# Nanobody edits at the surface of ferrous iron transport protein A

Target, ferrous iron transport protein A from Anaerolineae: MTLLEVPSGKRARLVKVHDSLRAKLKTHGLHIGDDLRILRVAPLGGPLLVEVNGREIALGRAVAEKIFVEVE

Starting nanobody, numbered sequentially along the chain: EVQLVESGGGLVQAGGSLRLSCVASGITIGDHTAAWYRQPPGNERDWVATINSVFPSDADSVKGRFTVSRDNAKNTLYLQMNSLEPEDTATYYCWDFNYQIWGQGTLVTVSS

All structures and binding outcomes reported here were computed, and none was measured.

## CDR1, CDR2 and CDR3

The first trial made the edit Asp31Glu in CDR1 of the starting nanobody, which served as the template, or best design so far. Asp31 had only grazed target Glu56. Predicted affinity was essentially unchanged, and the edit was not kept. Glu31 found no stable partner, suggesting that a longer acidic side chain had little to offer here.

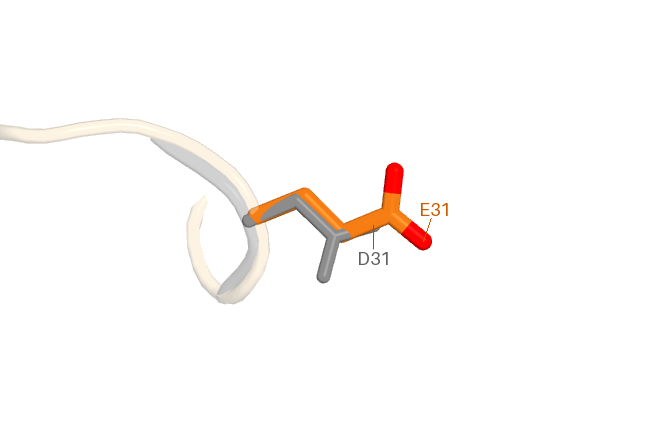
Asp31Glu, with the old side chain in gray and the new in orange; target residues, blue in the close-ups, were too distant to be drawn here. The close-ups each come from a single predicted structure, whose polar contacts are dashed; the text counts only contacts that most of the models share.

Trial 2 combined Asp31Leu, Phe55Ile and Phe97Arg. Whereas Asp31 was peripheral, Phe55 in CDR2 had rested against target Leu21, Lys24, Leu25 and Val63, and Phe97 in CDR3 against target Ala42, Pro47 and Leu49. Predicted affinity decreased, and the template was retained. The variant could not be placed reliably on the target. Removing aromatic rings from largely nonpolar patches was a plausible cause, but no single edit could be blamed.

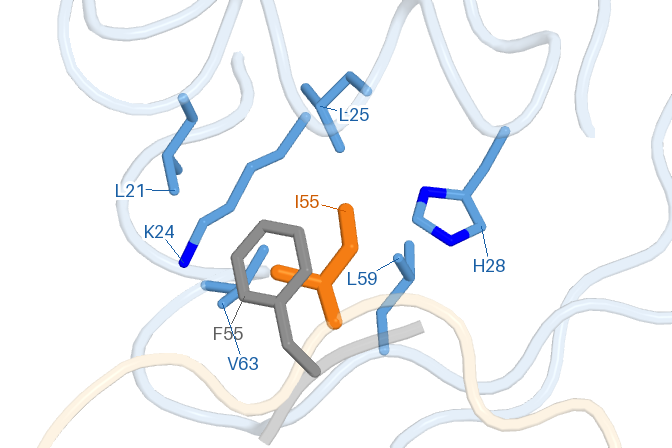
Phe55Ile beside target Leu21, Lys24, Leu25, His28, Leu59 and Val63.

Trial 3, Val54Asn, replaced a CDR2 residue that had touched target His28, Ile57 and Leu59 and shared a backbone hydrogen bond with Ala58. The edit was expected neither to help nor to hurt and was set aside. Asn54 exchanged those contacts for a hydrogen bond from its backbone to target His28, while binder Phe55 reached target Leu59. The gains and losses may have cancelled.

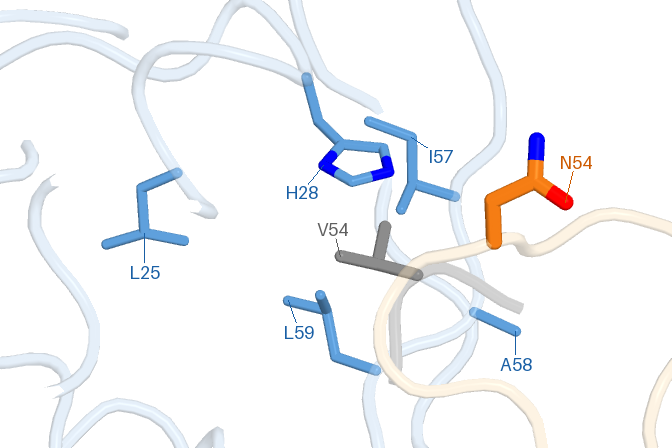
Val54Asn with target Leu25, His28, Ile57, Ala58 and Leu59.

In trial 4, Asn98Arg lengthened a CDR3 side chain that had made only glancing contact with target Arg40. Predicted affinity stayed about level, so the template stood. Arg98 likewise just brushed Arg40, and its positive charge apparently found no useful partner.

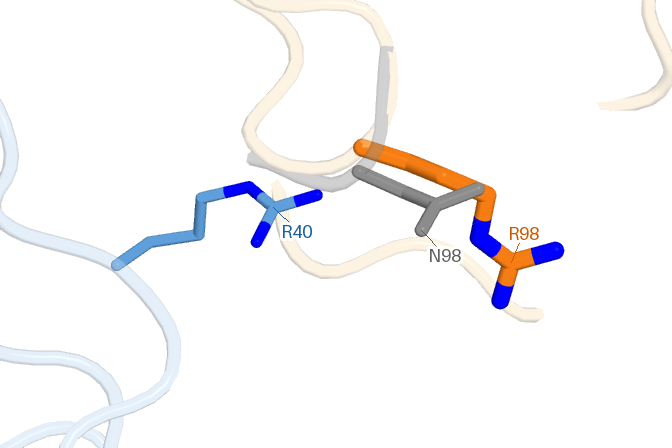
Asn98Arg near target Arg40.

Trial 5 tested Asn52Phe in CDR2, where the asparagine had lightly touched target Ala58. There was no appreciable change in predicted affinity, and the edit was dropped. Phe52 made no persistent target contact, so the added nonpolar surface seemed to go unused.

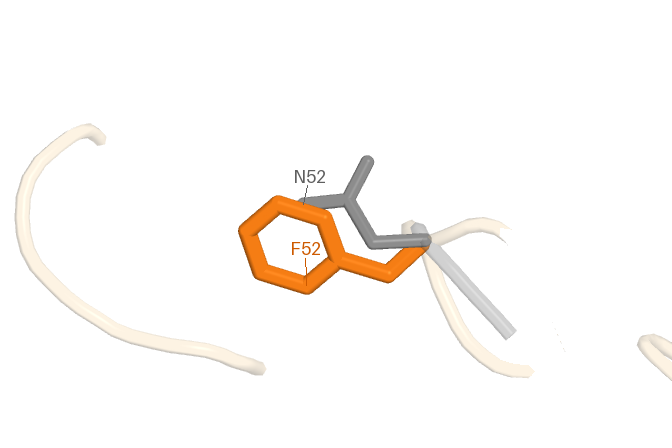
Asn52Phe, with no target residue near enough to be drawn.

## CDR3 and CDR1 around target Leu49

Trial 6 introduced Asn98Tyr at the position that had only skimmed target Arg40. Predicted affinity increased, and this variant became the template. Tyr98 lay against target Leu49 and hydrogen-bonded to Glu56, both in strands. Tyrosine probably suited the site because it offered a ring to the leucine and a hydroxyl to the carboxylate. CDR2 also adjusted, with binder Ser53 and Phe55 forming backbone-to-backbone hydrogen bonds to target Ala58.

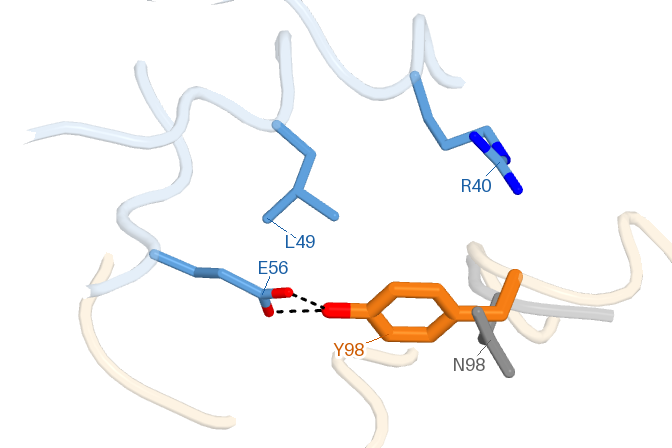
Asn98Tyr with target Arg40, Leu49 and Glu56.

Trial 7 made the neighboring edit Phe97Tyr. Phe97 had covered target Ala42, Pro47 and Leu49, with its backbone hydrogen-bonded to Arg40. The edit was expected to help and was carried forward alongside Tyr98. Tyr97 preserved these contacts and added a hydrogen bond to the backbone of target Pro47. The hydroxyl likely satisfied a polar group in the target loop without disturbing the fit of the ring.

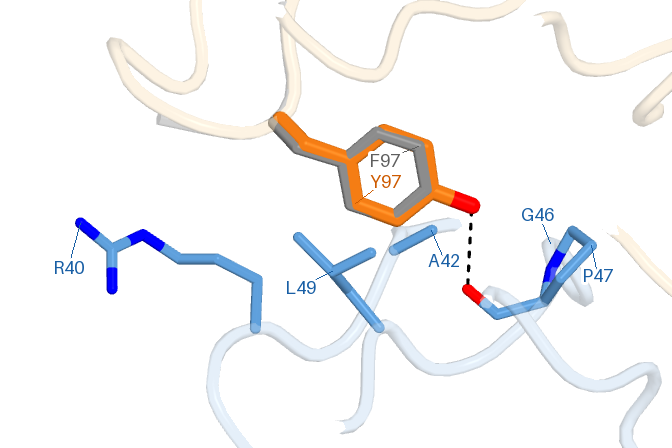
Phe97Tyr with target Arg40, Ala42, Gly46, Pro47 and Leu49.

In trial 8, Thr33Val swapped a hydroxyl for a methyl group on a CDR1 residue that had leaned on target Leu49. Predicted affinity decreased, so Thr33 stayed. Val33 still touched Leu49, but binder Ser53 lost its contact with target Ile57 and its backbone pairing with Ala58, while Val54 took up a backbone bond to Ala58. That shift in CDR2 may have been the cost, since the contacts at position 33 itself did not explain the result.

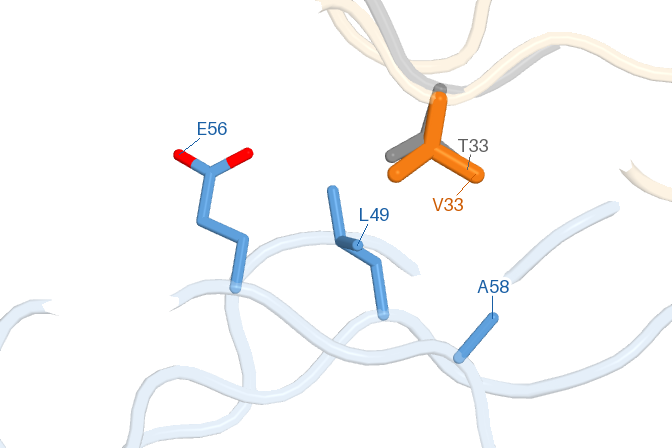
Thr33Val with target Leu49, Glu56 and Ala58.

## CDR2 and the target helices

Trial 9, Asn52Ser, shortened a side chain that had no lasting target contact in the current template. The edit was expected to hurt and was discarded. Ser52 did not engage the target either, and the only contact change was a gain between binder Phe55 and target Leu59. The contacts left this outcome unexplained.

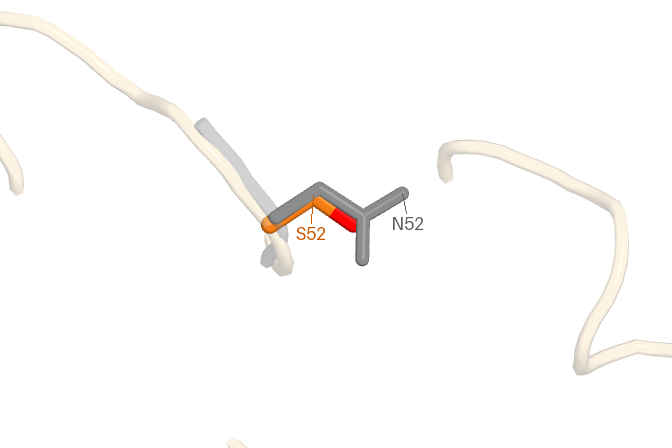
Asn52Ser, with no target residue within drawing distance.

Trial 10 tested Phe55Pro. The phenylalanine had sat among Leu21, Lys24, Leu25, His28 and Val63 of the target helices, with its backbone bonded to those of Ala58 and Gly60. Predicted affinity decreased, and the template was unchanged. Pro55 was left touching His28, with a hydrogen bond from its backbone to Lys24. Proline has neither a large aromatic ring nor a backbone NH, so it probably compromised both the packing and the backbone pairing.

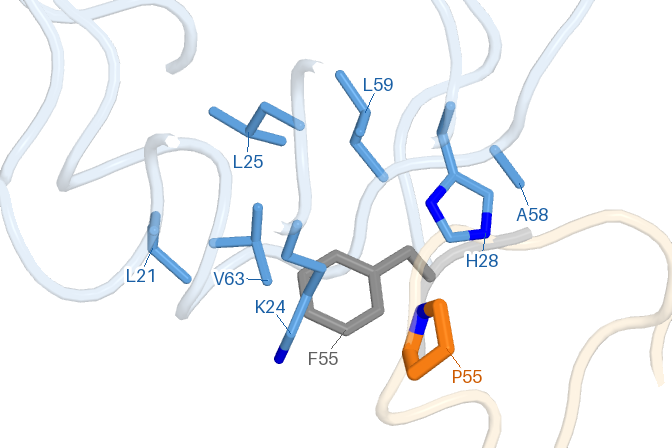
Phe55Pro with target Leu21, Lys24, Leu25, His28, Ala58, Leu59 and Val63.

Trial 11 combined Val54Ile, Phe55Ile and Tyr97His. In the template, Val54 touched target Pro47 and Ala58, Phe55 occupied the helical patch, and Tyr97 spanned target Ala42, Pro47 and Leu49. Predicted affinity decreased sharply, and none of the edits was kept. No dependable binding arrangement emerged. As in trial 2, positions 55 and 97 had changed together, which hinted at their importance without separating the effects of the edits.

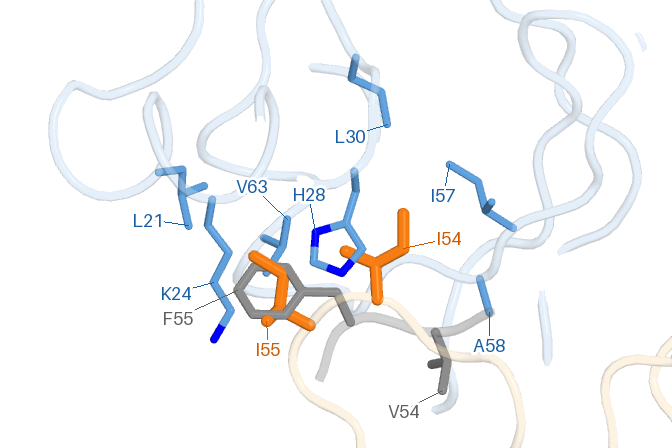
Phe55Ile and Val54Ile with target Leu21, Lys24, His28, Leu30, Ile57, Ala58 and Val63.

## CDR3 along the target loop and strands

Trial 12 made the edit Trp95His, replacing an indole that had rested on Ala42 and Pro43 in the target loop. It was expected to hurt substantially and was rejected. The modelled complex was too uncertain for new contacts to be assigned. The smaller, more polar histidine ring may have been unable to cover this nonpolar stretch.

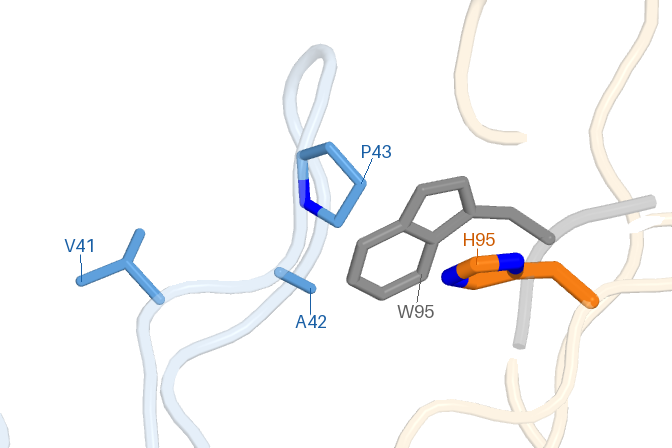
Trp95His with target Val41, Ala42 and Pro43.

In trial 13, Tyr98Arg removed the ring that had lain against target Leu49 and Glu56, along with the hydroxyl available to the latter. Predicted affinity decreased, so Tyr98 remained. Arg98 only grazed target Arg40 and formed no salt bridge with Glu56. This agreed with trial 4, in which arginine was no better than asparagine, and suggested that tyrosine's packing and hydrogen bond mattered more than a charge opposite to the glutamate.

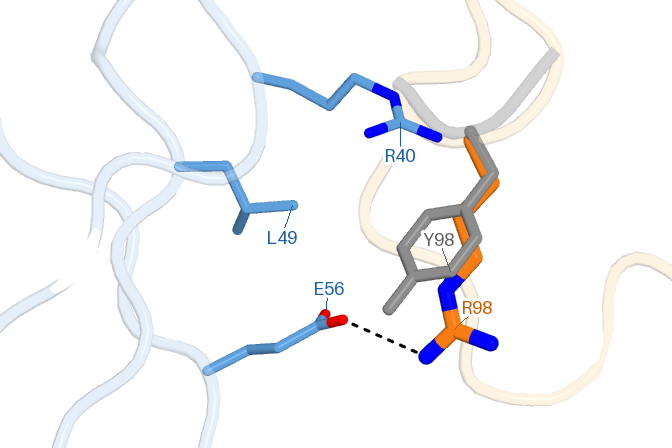
Tyr98Arg with target Arg40, Leu49 and Glu56.

Trial 14, Trp95Tyr, put another aromatic residue in place of the tryptophan on target Ala42 and Pro43. The decrease in predicted affinity was large, and Trp95 was retained. Tyr95 reached Pro43 but not Ala42, and binder Ser53 lost its backbone pairing with target Ala58. Together with the histidine result, this implied that the loop needed the full breadth of the indole.

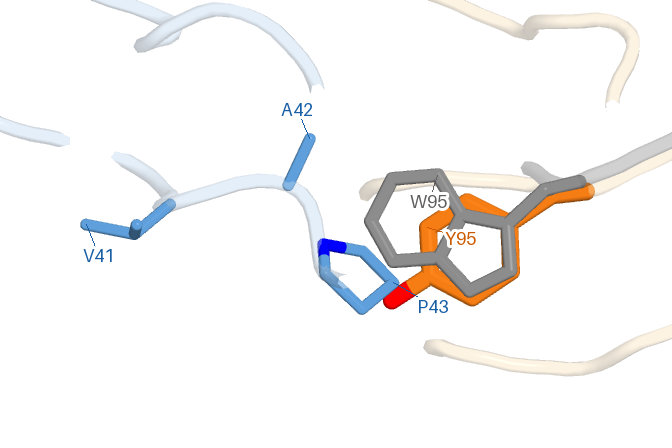
Trp95Tyr with target Val41, Ala42 and Pro43.

## Around the target strands at Arg40 and Ala58

Trial 15 combined Ser53Asn, Phe55Trp and Gln100Glu. Ser53 had touched target Ile57 and paired with the Ala58 backbone, Phe55 had lain on the helical patch, and Gln100 in CDR3 had rested against target Arg40. Predicted affinity increased, and all three edits entered the template.

Asn53 added a hydrogen bond to the backbone of target Glu56. Trp55 kept the backbone bonds and most of the helical contacts, gaining target Leu59 while losing Leu25. Glu100 stayed against target Arg40, to which the backbone of binder Tyr98 now also bonded. The larger ring, the added hydrogen bonds and the complementary charge could each have contributed, and this trial did not distinguish them.

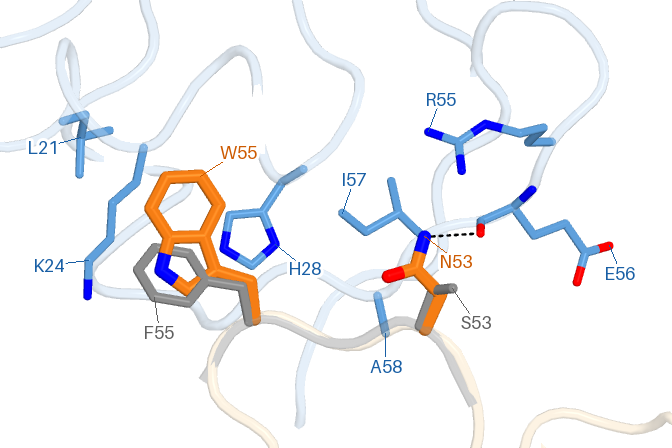
Phe55Trp and Ser53Asn with target Leu21, Lys24, His28, Arg55, Glu56, Ile57 and Ala58.

Trial 16 introduced Thr33Phe where the threonine had touched only target Leu49. This edit was expected to help, and it was adopted. Phe33 extended across target Leu49, Glu56, Ile57 and Ala58. Elsewhere, binder Glu100 formed a salt bridge with target Arg40, while Asn53 lost its bond to target Glu56 and Tyr97 its packing against target Pro47. Given the loss predicted for valine, the benefit probably came from the reach of the ring rather than from hydrophobicity alone.

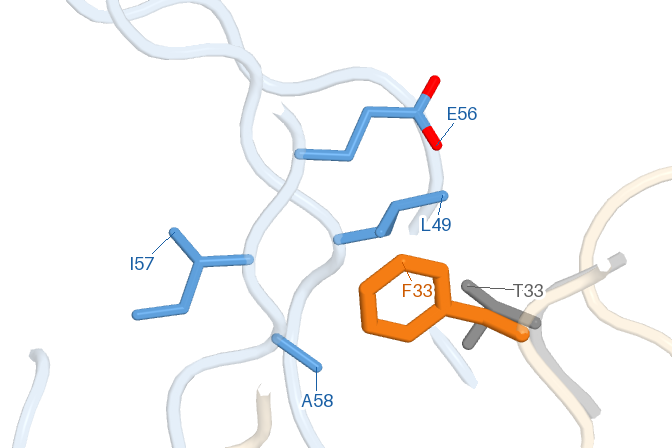
Thr33Phe with target Leu49, Glu56, Ile57 and Ala58.

In trial 17, Val54Gly removed the side chain that had nestled against target Pro47 and Ala58. Predicted affinity decreased steeply, and Val54 was kept. Gly54 made only faint contact with target His28 and Ala58. Because asparagine had been tolerated, albeit in an earlier template, the position seemed to need a side chain more than valine specifically. Glycine may have both left a gap and loosened CDR2.

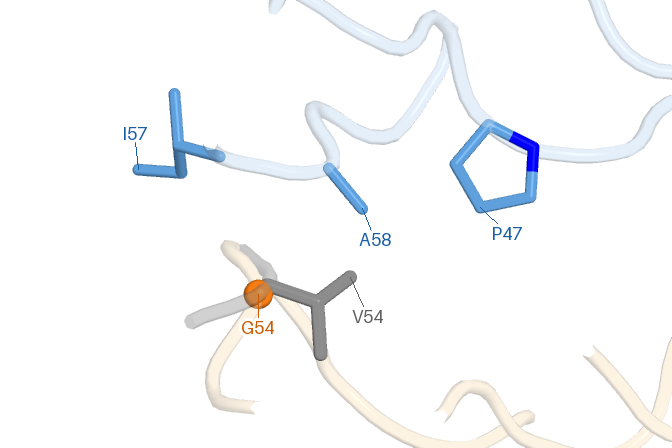
Val54Gly with target Pro47, Ile57 and Ala58.

Trial 18 tested Tyr97Glu. The tyrosine had covered target Ala42 and Leu49 and formed hydrogen bonds with Arg40 and the Pro47 backbone. The edit was expected to hurt greatly and was not taken forward. Glu97 engaged only Arg40, through packing and a salt bridge, and binder Phe33 and Asn53 both lost contact with target Ile57. The new charge pair apparently could not replace an aromatic ring on this nonpolar surface.

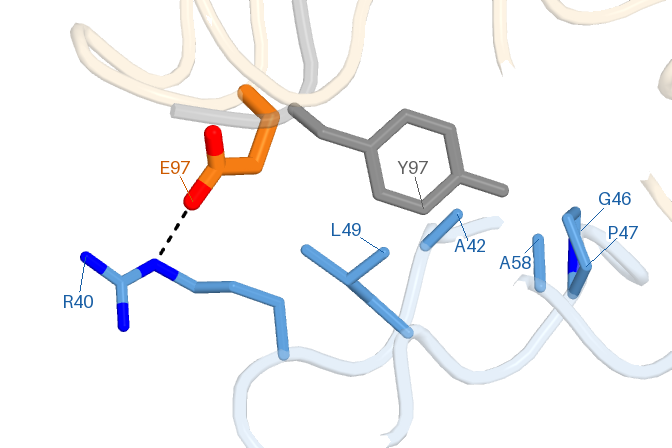
Tyr97Glu with target Arg40, Ala42, Gly46, Pro47, Leu49 and Ala58.

Trial 19, Asn53Ser, restored the original residue at a position that touched target Ile57 and paired with the Ala58 backbone. Predicted affinity held roughly steady, and the template kept Asn53. Ser53 made the same contacts, consistent with an interaction carried largely by the backbone. This suggested that the gain in trial 15 owed more to Phe55Trp, Gln100Glu or both, although the template had since acquired Phe33.

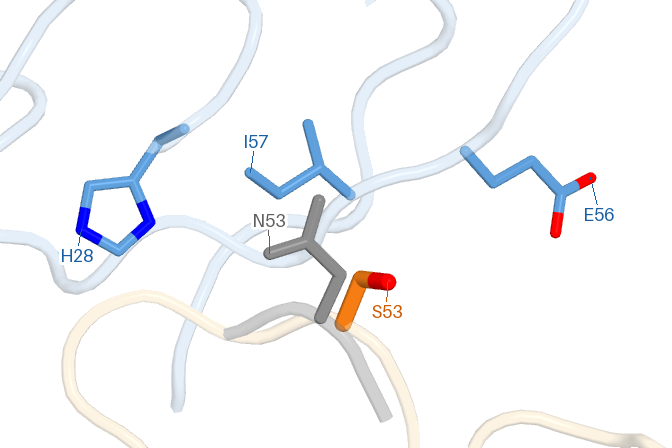
Asn53Ser with target His28, Glu56 and Ile57.

## The whole interface

The best design was the template from trial 16, carrying Thr33Phe, Ser53Asn, Phe55Trp, Phe97Tyr, Asn98Tyr and Gln100Glu. Its predicted affinity was far higher than that of the starting nanobody, and its interface was modelled with confidence.

Final nanobody: EVQLVESGGGLVQAGGSLRLSCVASGITIGDHFAAWYRQPPGNERDWVATINNVWPSDADSVKGRFTVSRDNAKNTLYLQMNSLEPEDTATYYCWDYYYEIWGQGTLVTVSS

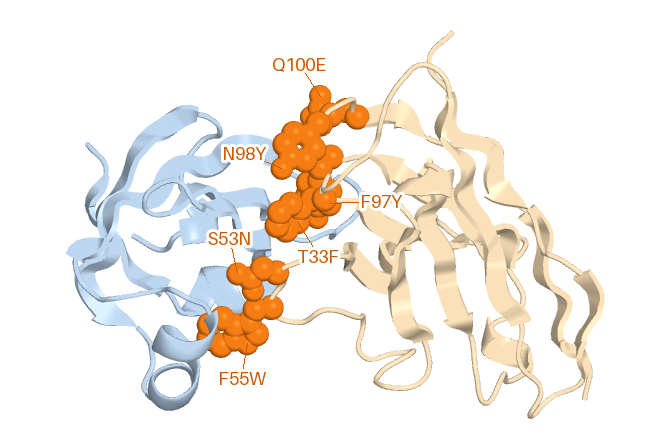
The whole final complex, with the target in pale blue, the binder in pale orange and the side chains that differ from the start as orange spheres.

Overall, the predictions favored large aromatic side chains on the target's nonpolar patches. Binder Trp95 covered target Ala42 and Pro43, Phe33 spread over the strands around target Leu49 and Ala58, and phenylalanine or tryptophan at position 55 occupied the helical patch around target Leu21 and Val63. Tyrosine was favored at binder positions 97 and 98, where it combined packing against target Leu49 with hydrogen bonds to the Pro47 backbone and Glu56, respectively.

The favored design also paired the backbone of binder positions 53 and 55 with target Ala58 and Gly60, accepted serine or asparagine at 53, and kept a side chain such as valine at 54. Binder Glu100 complemented target Arg40, although its contribution was not isolated. Framework residues Tyr37, Arg45, Trp47 and Trp102 cradled the target loop from Pro43 to Pro47 but were never varied.

The predictions argued against smaller rings at binder position 95, glycine at 54, proline at 55, valine at 33, serine at 52, and charged residues in place of the tyrosines at 97 and 98. Added bulk that did not reach the target, as with Glu31 and Phe52, brought no predicted benefit.